# Nanobody design review: a Bacillariophyta thiaminase-2/PQQC domain-containing protein

The target is a thiaminase-2/PQQC domain-containing protein from Bacillariophyta.

Target sequence: MHTGFFREWGIDAAGVQQMPDTLLYTSYLKRVVATRPHAEGLVALLPCYWVYFHVGKCMLRLREELGNSVKRMPAFDAWIDMYAGEVFEQRVNEYIQLVDAACSTASSDTFNEMSNHFITACKLEYMFWDQALALKTWPHFDVI

Starting nanobody: EVQLVESGGGLVQAGGSLRLSCVASGITFPLPYMAWYRQPPGNERDWVATIFLSTTKYADSVKGRFTVSRDNAKNTLYLQMNSLEPEDTATYYCWDHLNDIWGQGTLVTVSS

Here is the predicted structure of the unmutated complex.
């Protein structure tokens, strides 16, 4: 899927440098999944599904309101169709049920850890989108 | 941008019931992680209840008497308070954990 978008846009994925907020987000998720209990990994991955689903629905609604009055690259329409689609919605709902089940049986300490992971992952997701919108790159070390 | 507004507070006799509402505005997404807190007069703010997705947790002092629910279509969080006691007298606040945003509060007074 992501490779298909790169080809359509003429982008060589092998030559694209990973930006700081993308590296931070993926590194955090990998660490939690690799080193923490299963329930914490489940909830840390929830924002990946939940946020994209809601953004997809928002963009679908906007596309319907604008109709043909706004020209879009075909890749944006494909993105909307995927994340606002019934298949993705079903997968998100199934994932939420897994997270709910894990939360309902968690001890108070485990629930607090899960909640912290959810909040952190949401913030990192926001930073990822903000990086893309602002075209942010690596900081320079200024002496002044 | 996110604002929370509580309502439904008032004066009620001991043993009575109230339902508080917290309406969220300025949101793009449903708020999956919210809580109720209360501040008795002259005291610190105390945790009352939390809802994360469908999971609810309650302070021991309110278990069995208070129920959290929500309506995502209306962006509204509810606190149903039954069997109210004078010790439940407080200003009740809703909190959005993700954005760290509080409402203005609604006063509940339970008379004996």

All structures and effects on binding here are computed, not measured, and each outcome reflects how a structure prediction model judges the interface.

## CDR1 and CDR2 against the target helices

The first step is Phe29→Met in the binder's CDR1 (numbering is sequential along each chain), and predicted affinity stays about the same. Phenylalanine lies against target Trp50 and His54. Methionine keeps only His54, while binder Leu53 picks up a contact with Trp50, which may offset the loss. The starting design remains the baseline, the best design so far.

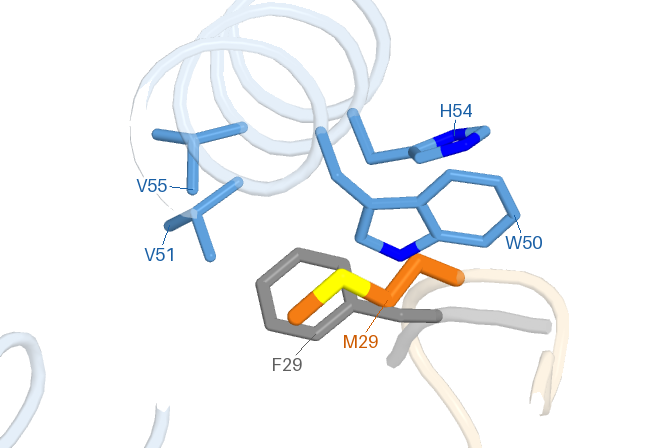
Phe29→Met, with the old side chain in gray, the new one in orange, and target Trp50, Val51, His54 and Val55 in blue. Here and below, any dashes link polar atoms that lie close in one sampled model; the text counts only contacts that most of the models share.

Lys57→Val, in CDR2, is predicted to destabilize the complex. Both side chains rest on target Phe111, so the contacts do not explain the drop. Valine is short and branches close to the backbone, and it may cover the ring less well than lysine's long aliphatic stem. Lys57 stays.

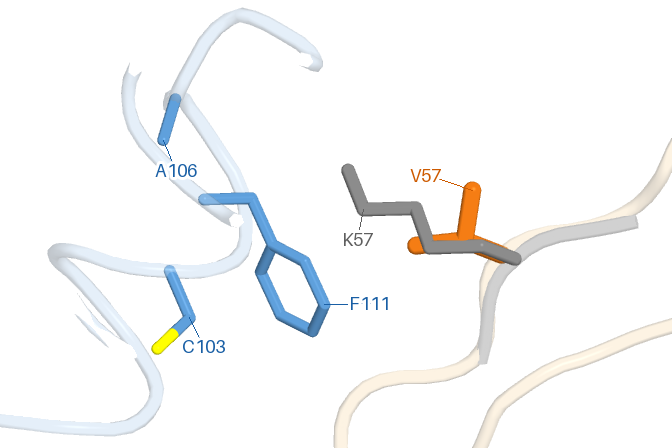
Lys57→Val, shown with target Cys103, Ala106 and Phe111.

Lys57→Phe is predicted to be tolerated, with no gain. The contact with target Phe111 again persists. Since an uncharged ring can stand in for lysine where valine cannot, reach or shape probably matters more here than positive charge. The baseline is unchanged.

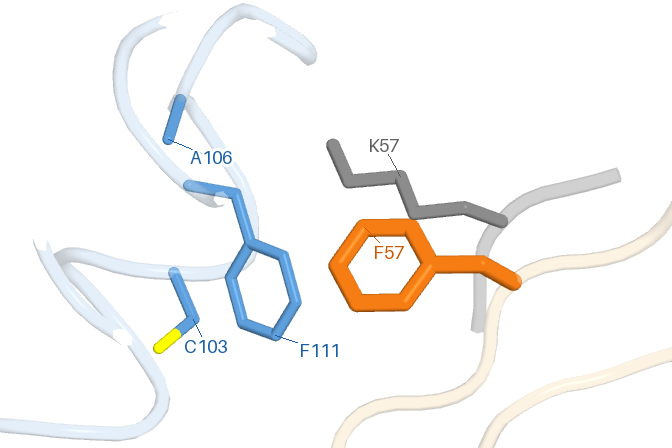
Lys57→Phe, shown with target Cys103, Ala106 and Phe111.

With Ser54→His, also in CDR2, predicted affinity rises. Serine already hydrogen-bonds to target Asp100, including through the backbone. Histidine preserves that bonding and also packs against the aspartate, while binder Thr28 gains a contact with target Cys58. The likely benefit is that an imidazole ring offers the acidic residue a polar partner with more surface than a hydroxyl has. This design becomes the baseline.

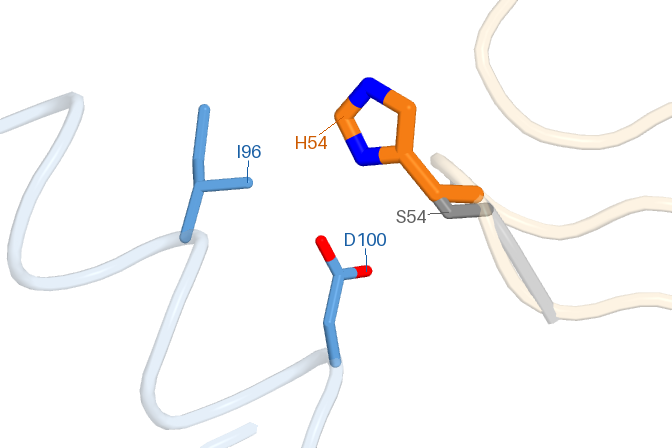
Ser54→His beside target Ile96 and Asp100.

The next step, Pro32→Ile in CDR1, ranks level with the new baseline. Either residue sits against target Trp50 and Phe118, suggesting that this aromatic patch accepts nonpolar side chains other than proline. Elsewhere, binder Phe29 reaches target Val51 and binder Leu53 reaches target Ile96 and Asp100, while binder Thr28 leaves target Cys58. These shifts bring no net predicted benefit, and Pro32 is kept.

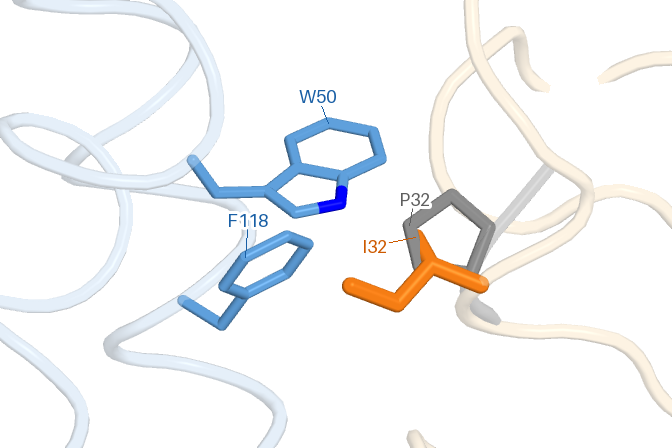
Pro32→Ile beside target Trp50 and Phe118.

Thr28→Phe is expected to have little effect on affinity. Threonine touches target Cys58, whereas the larger ring lies on target Val55 and Met59. One contact patch is apparently exchanged for another of similar worth, and the substitution is not carried forward.

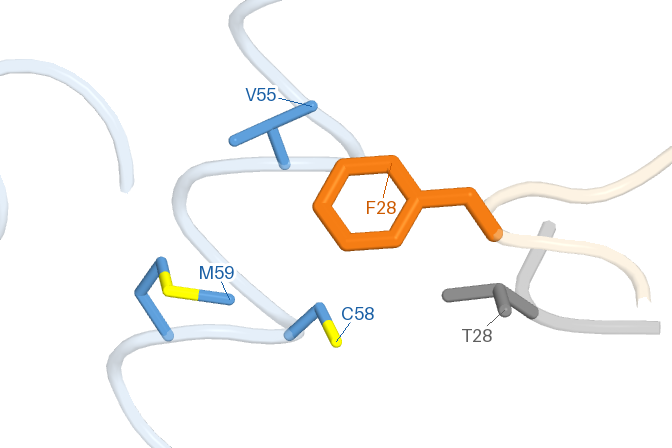
Thr28→Phe, with target Val55, Cys58 and Met59.

## CDR3 at target Ser115, Asn116 and Ile119

His97→Arg is predicted to stabilize the complex. Histidine only grazes target Ile119. Arginine hydrogen-bonds to target Ser115 and Asn116 and packs along Asn116 and Ile119, plausibly because its long stem and polar tip match this mixed stretch of helix.

The neighbours adjust as well. Binder Tyr33 gives up its hydrogen bond to target Ser115 and its contact with Ile119, and binder Thr28 eases away from target Cys58. Binder Phe52 and Thr55 gain contacts with target Ser115 and Phe111, respectively. The baseline now carries Ser54→His + His97→Arg.

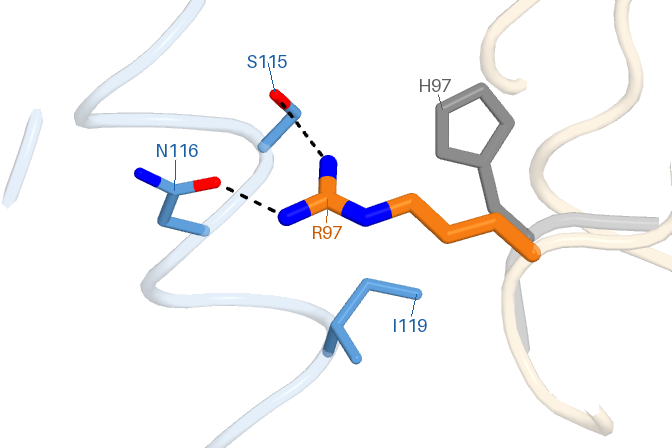
His97→Arg, with target Ser115, Asn116 and Ile119.

Arg97→Leu ranks lower than that baseline. Leucine still meets target Ile119, but its side chain cannot hydrogen-bond to Ser115 or Asn116. Binder Tyr33 recovers its bond to Ser115 and touches target Phe111, and binder Phe52 trades Ser115 for target Leu46. Binder Thr55 loses Phe111, and binder Leu98 loses Ile119. Nonpolar contact alone seems a poor replacement for arginine's polar reach, so Arg97 stays.

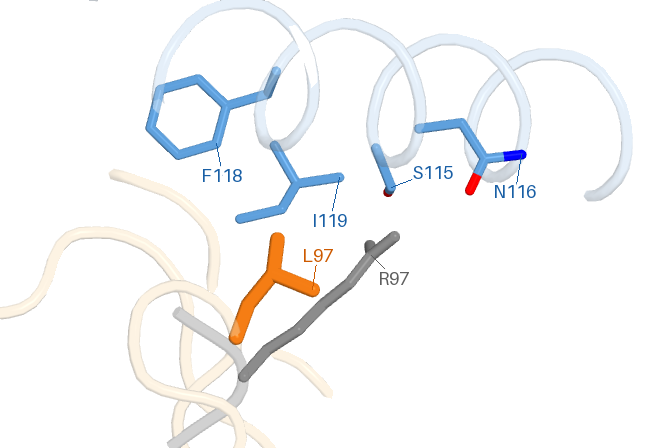
Arg97→Leu, with target Ser115, Asn116, Phe118 and Ile119.

## The surface from target Phe111 to Trp50

Predicted affinity falls with Thr55→Lys in CDR2. Lysine contacts target Cys103 and Phe111 just as threonine does, and the losses appear around it. Binder Thr50 leaves Phe111, binder His54 loses its backbone hydrogen bond with target Asp100, and binder Lys57 loses a hydrogen bond to the backbone of Cys103. The longer, charged side chain may unsettle the way the loop sits. Thr55 is retained.

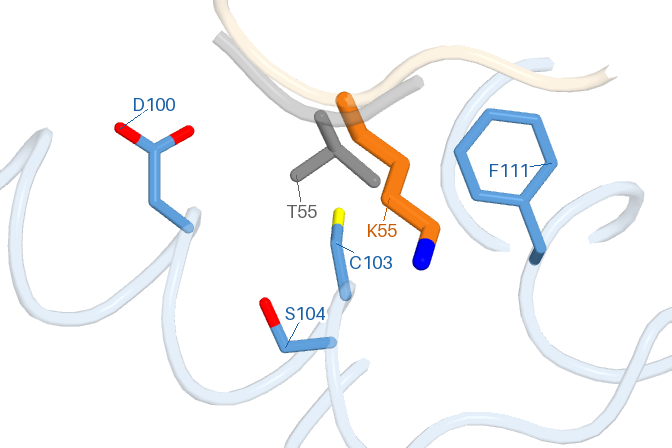
Thr55→Lys among target Asp100, Cys103, Ser104 and Phe111.

Phe29→Leu leaves the ranking essentially unchanged. In the current baseline, the ring spans target Trp50, His54, Val55 and Cys58. Leucine covers only target His54 and Val55, while binder Pro30 moves into contact with Trp50. As with methionine, a smaller hydrophobic residue appears sufficient when another binder residue meets the tryptophan. The baseline keeps Phe29.

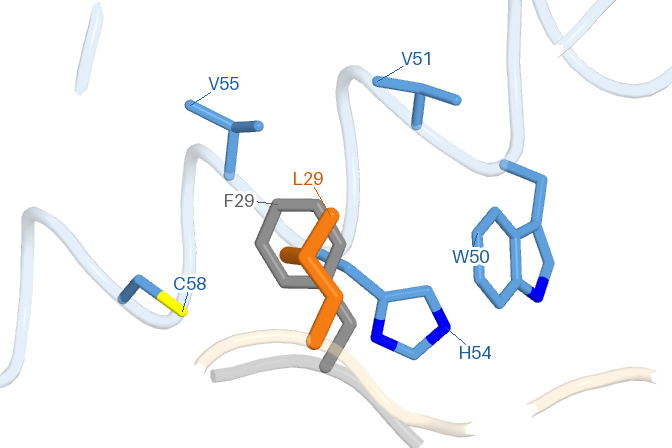
Phe29→Leu, with target Trp50, Val51, His54, Val55 and Cys58.

Phe52→Glu, in CDR2, is predicted to be severely damaging. Phenylalanine occupies a largely nonpolar site formed by target Val43, Cys103, Phe111, Ser115 and Phe118. The glutamate variant cannot be placed reliably on the target, so there are no new contacts to interpret. A reasonable inference is that losing the ring removes central packing, and that a carboxylate is costly to bury in its place. The substitution is dropped.

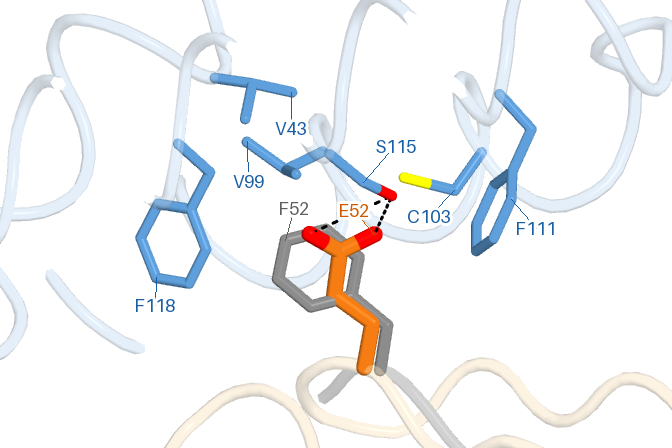
Phe52→Glu, with target Val43, Val99, Cys103, Phe111, Ser115 and Phe118.

Arg97→Tyr is expected to reduce affinity. Tyrosine makes only glancing contact with target Ile119 and, despite its hydroxyl, reproduces neither the bond to Ser115 nor that to Asn116. Binder Tyr33 returns to Ser115 and Ile119, and binder Leu53 touches target Leu46, but binder Phe52 and Thr55 lose the contacts they gained with arginine. Histidine, leucine and tyrosine all rank below arginine, which points to a need for flexible length combined with hydrogen bonding. Arg97 remains.

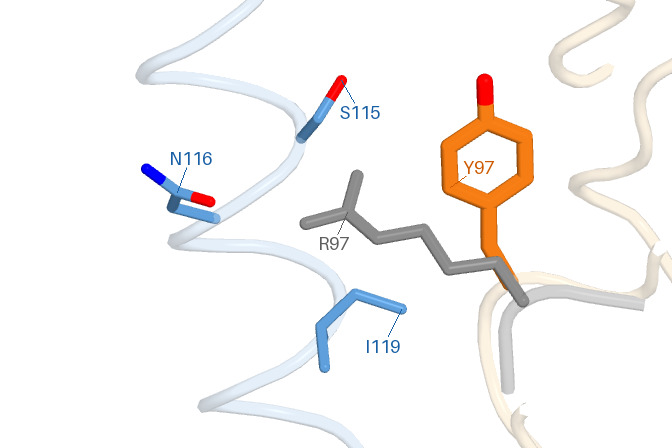
Arg97→Tyr beside target Ser115, Asn116 and Ile119.

## Around the target helix bearing Trp50 and Cys58

Pro30→Asn, in CDR1, is predicted to be about neutral. Proline leans on target His54, while asparagine only brushes target Trp50. Binder Lys57 also loses its hydrogen bond to the backbone of target Cys103. Neither lost interaction seems essential, which suggests that the Lys57 bond alone does not account for the Thr55→Lys result. Pro30 stays in the baseline.

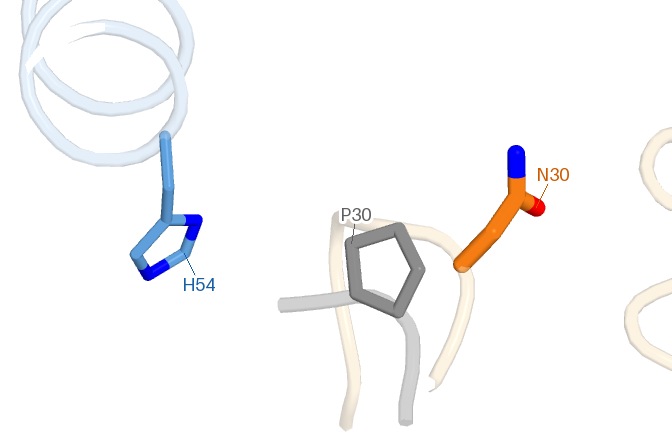
Pro30→Asn beside target His54.

Leu53→Phe, in CDR2, is expected to enhance affinity. In the baseline, leucine contacts only target Val99. Phenylalanine instead settles among target Leu46, Trp50, Ile96 and Phe118, and its broad ring probably fills this aliphatic and aromatic hollow more completely. Binder Phe29 also gains target Val51, binder Pro30 gains Trp50, and binder Lys57 forms a hydrogen bond to the backbone of target Ala106. The substitution joins the baseline.

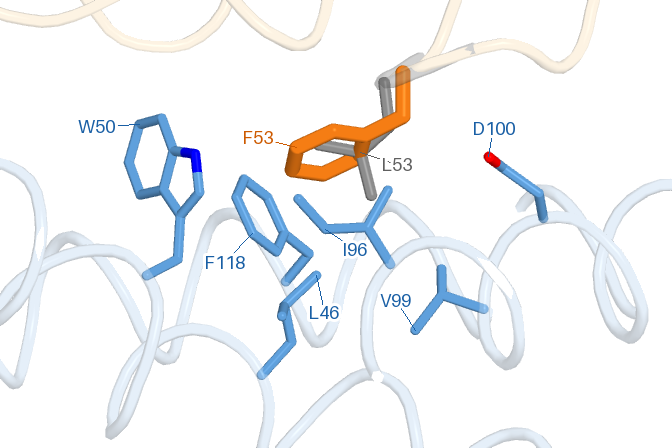
Leu53→Phe among target Leu46, Trp50, Ile96, Val99, Asp100 and Phe118.

At the step Thr28→Gln, predicted affinity holds steady. Both side chains merely skim target Cys58 and Arg61, so the longer amide finds no firm partner. Together with the phenylalanine result, this suggests that position 28 lies at the rim and contributes little. Thr28 is kept.

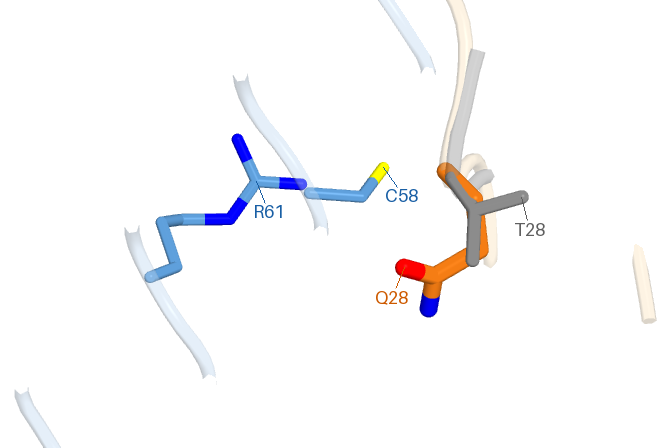
Thr28→Gln beside target Cys58 and Arg61.

## The whole interface

The best design overall carries Leu53→Phe + Ser54→His + His97→Arg. It ranks far higher than the starting nanobody, and its interface is predicted with confidence.

Final sequence: EVQLVESGGGLVQAGGSLRLSCVASGITFPLPYMAWYRQPPGNERDWVATIFFHTTKYADSVKGRFTVSRDNAKNTLYLQMNSLEPEDTATYYCWDRLNDIWGQGTLVTVSS

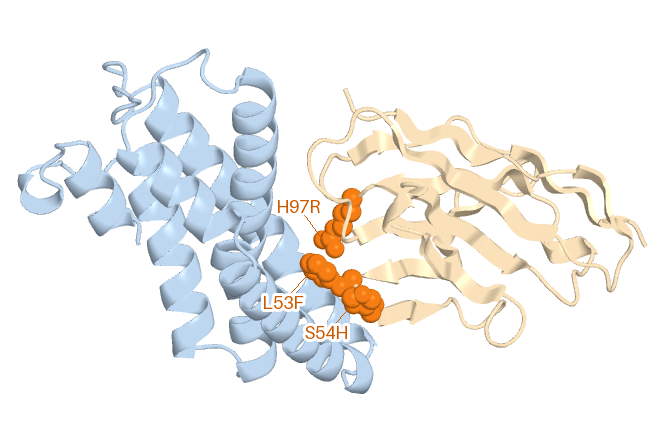
The final complex, with the target in pale blue, the binder in pale orange and the side chains that differ from the start as orange spheres.

The predictions favor an aromatic core in CDR2, with binder Phe52 against target Val43, Cys103, Phe111 and Phe118, and binder Phe53 between target Leu46, Trp50, Ile96 and Phe118. Beside that core, they favor side chains that both hydrogen-bond and pack: histidine at binder position 54 for target Asp100, and arginine at binder position 97 for target Ser115, Asn116 and Ile119. Near target Phe111, compact threonine is preferred to lysine at binder position 55, while position 57 accepts a far-reaching side chain, either lysine or phenylalanine.

CDR1 appears more permissive. Binder positions 29 and 32 accept the other hydrophobic residues tried, and positions 28 and 30 tolerate changes in character, though none of these improves the ranking. Binder Tyr33, Thr50 and Leu98 also contact the target, but their preferences are untested. The binder choices that the predictions argue against are valine at 57, lysine at 55, histidine, leucine or tyrosine in place of Arg97 and, above all, glutamate in the nonpolar site that holds Phe52.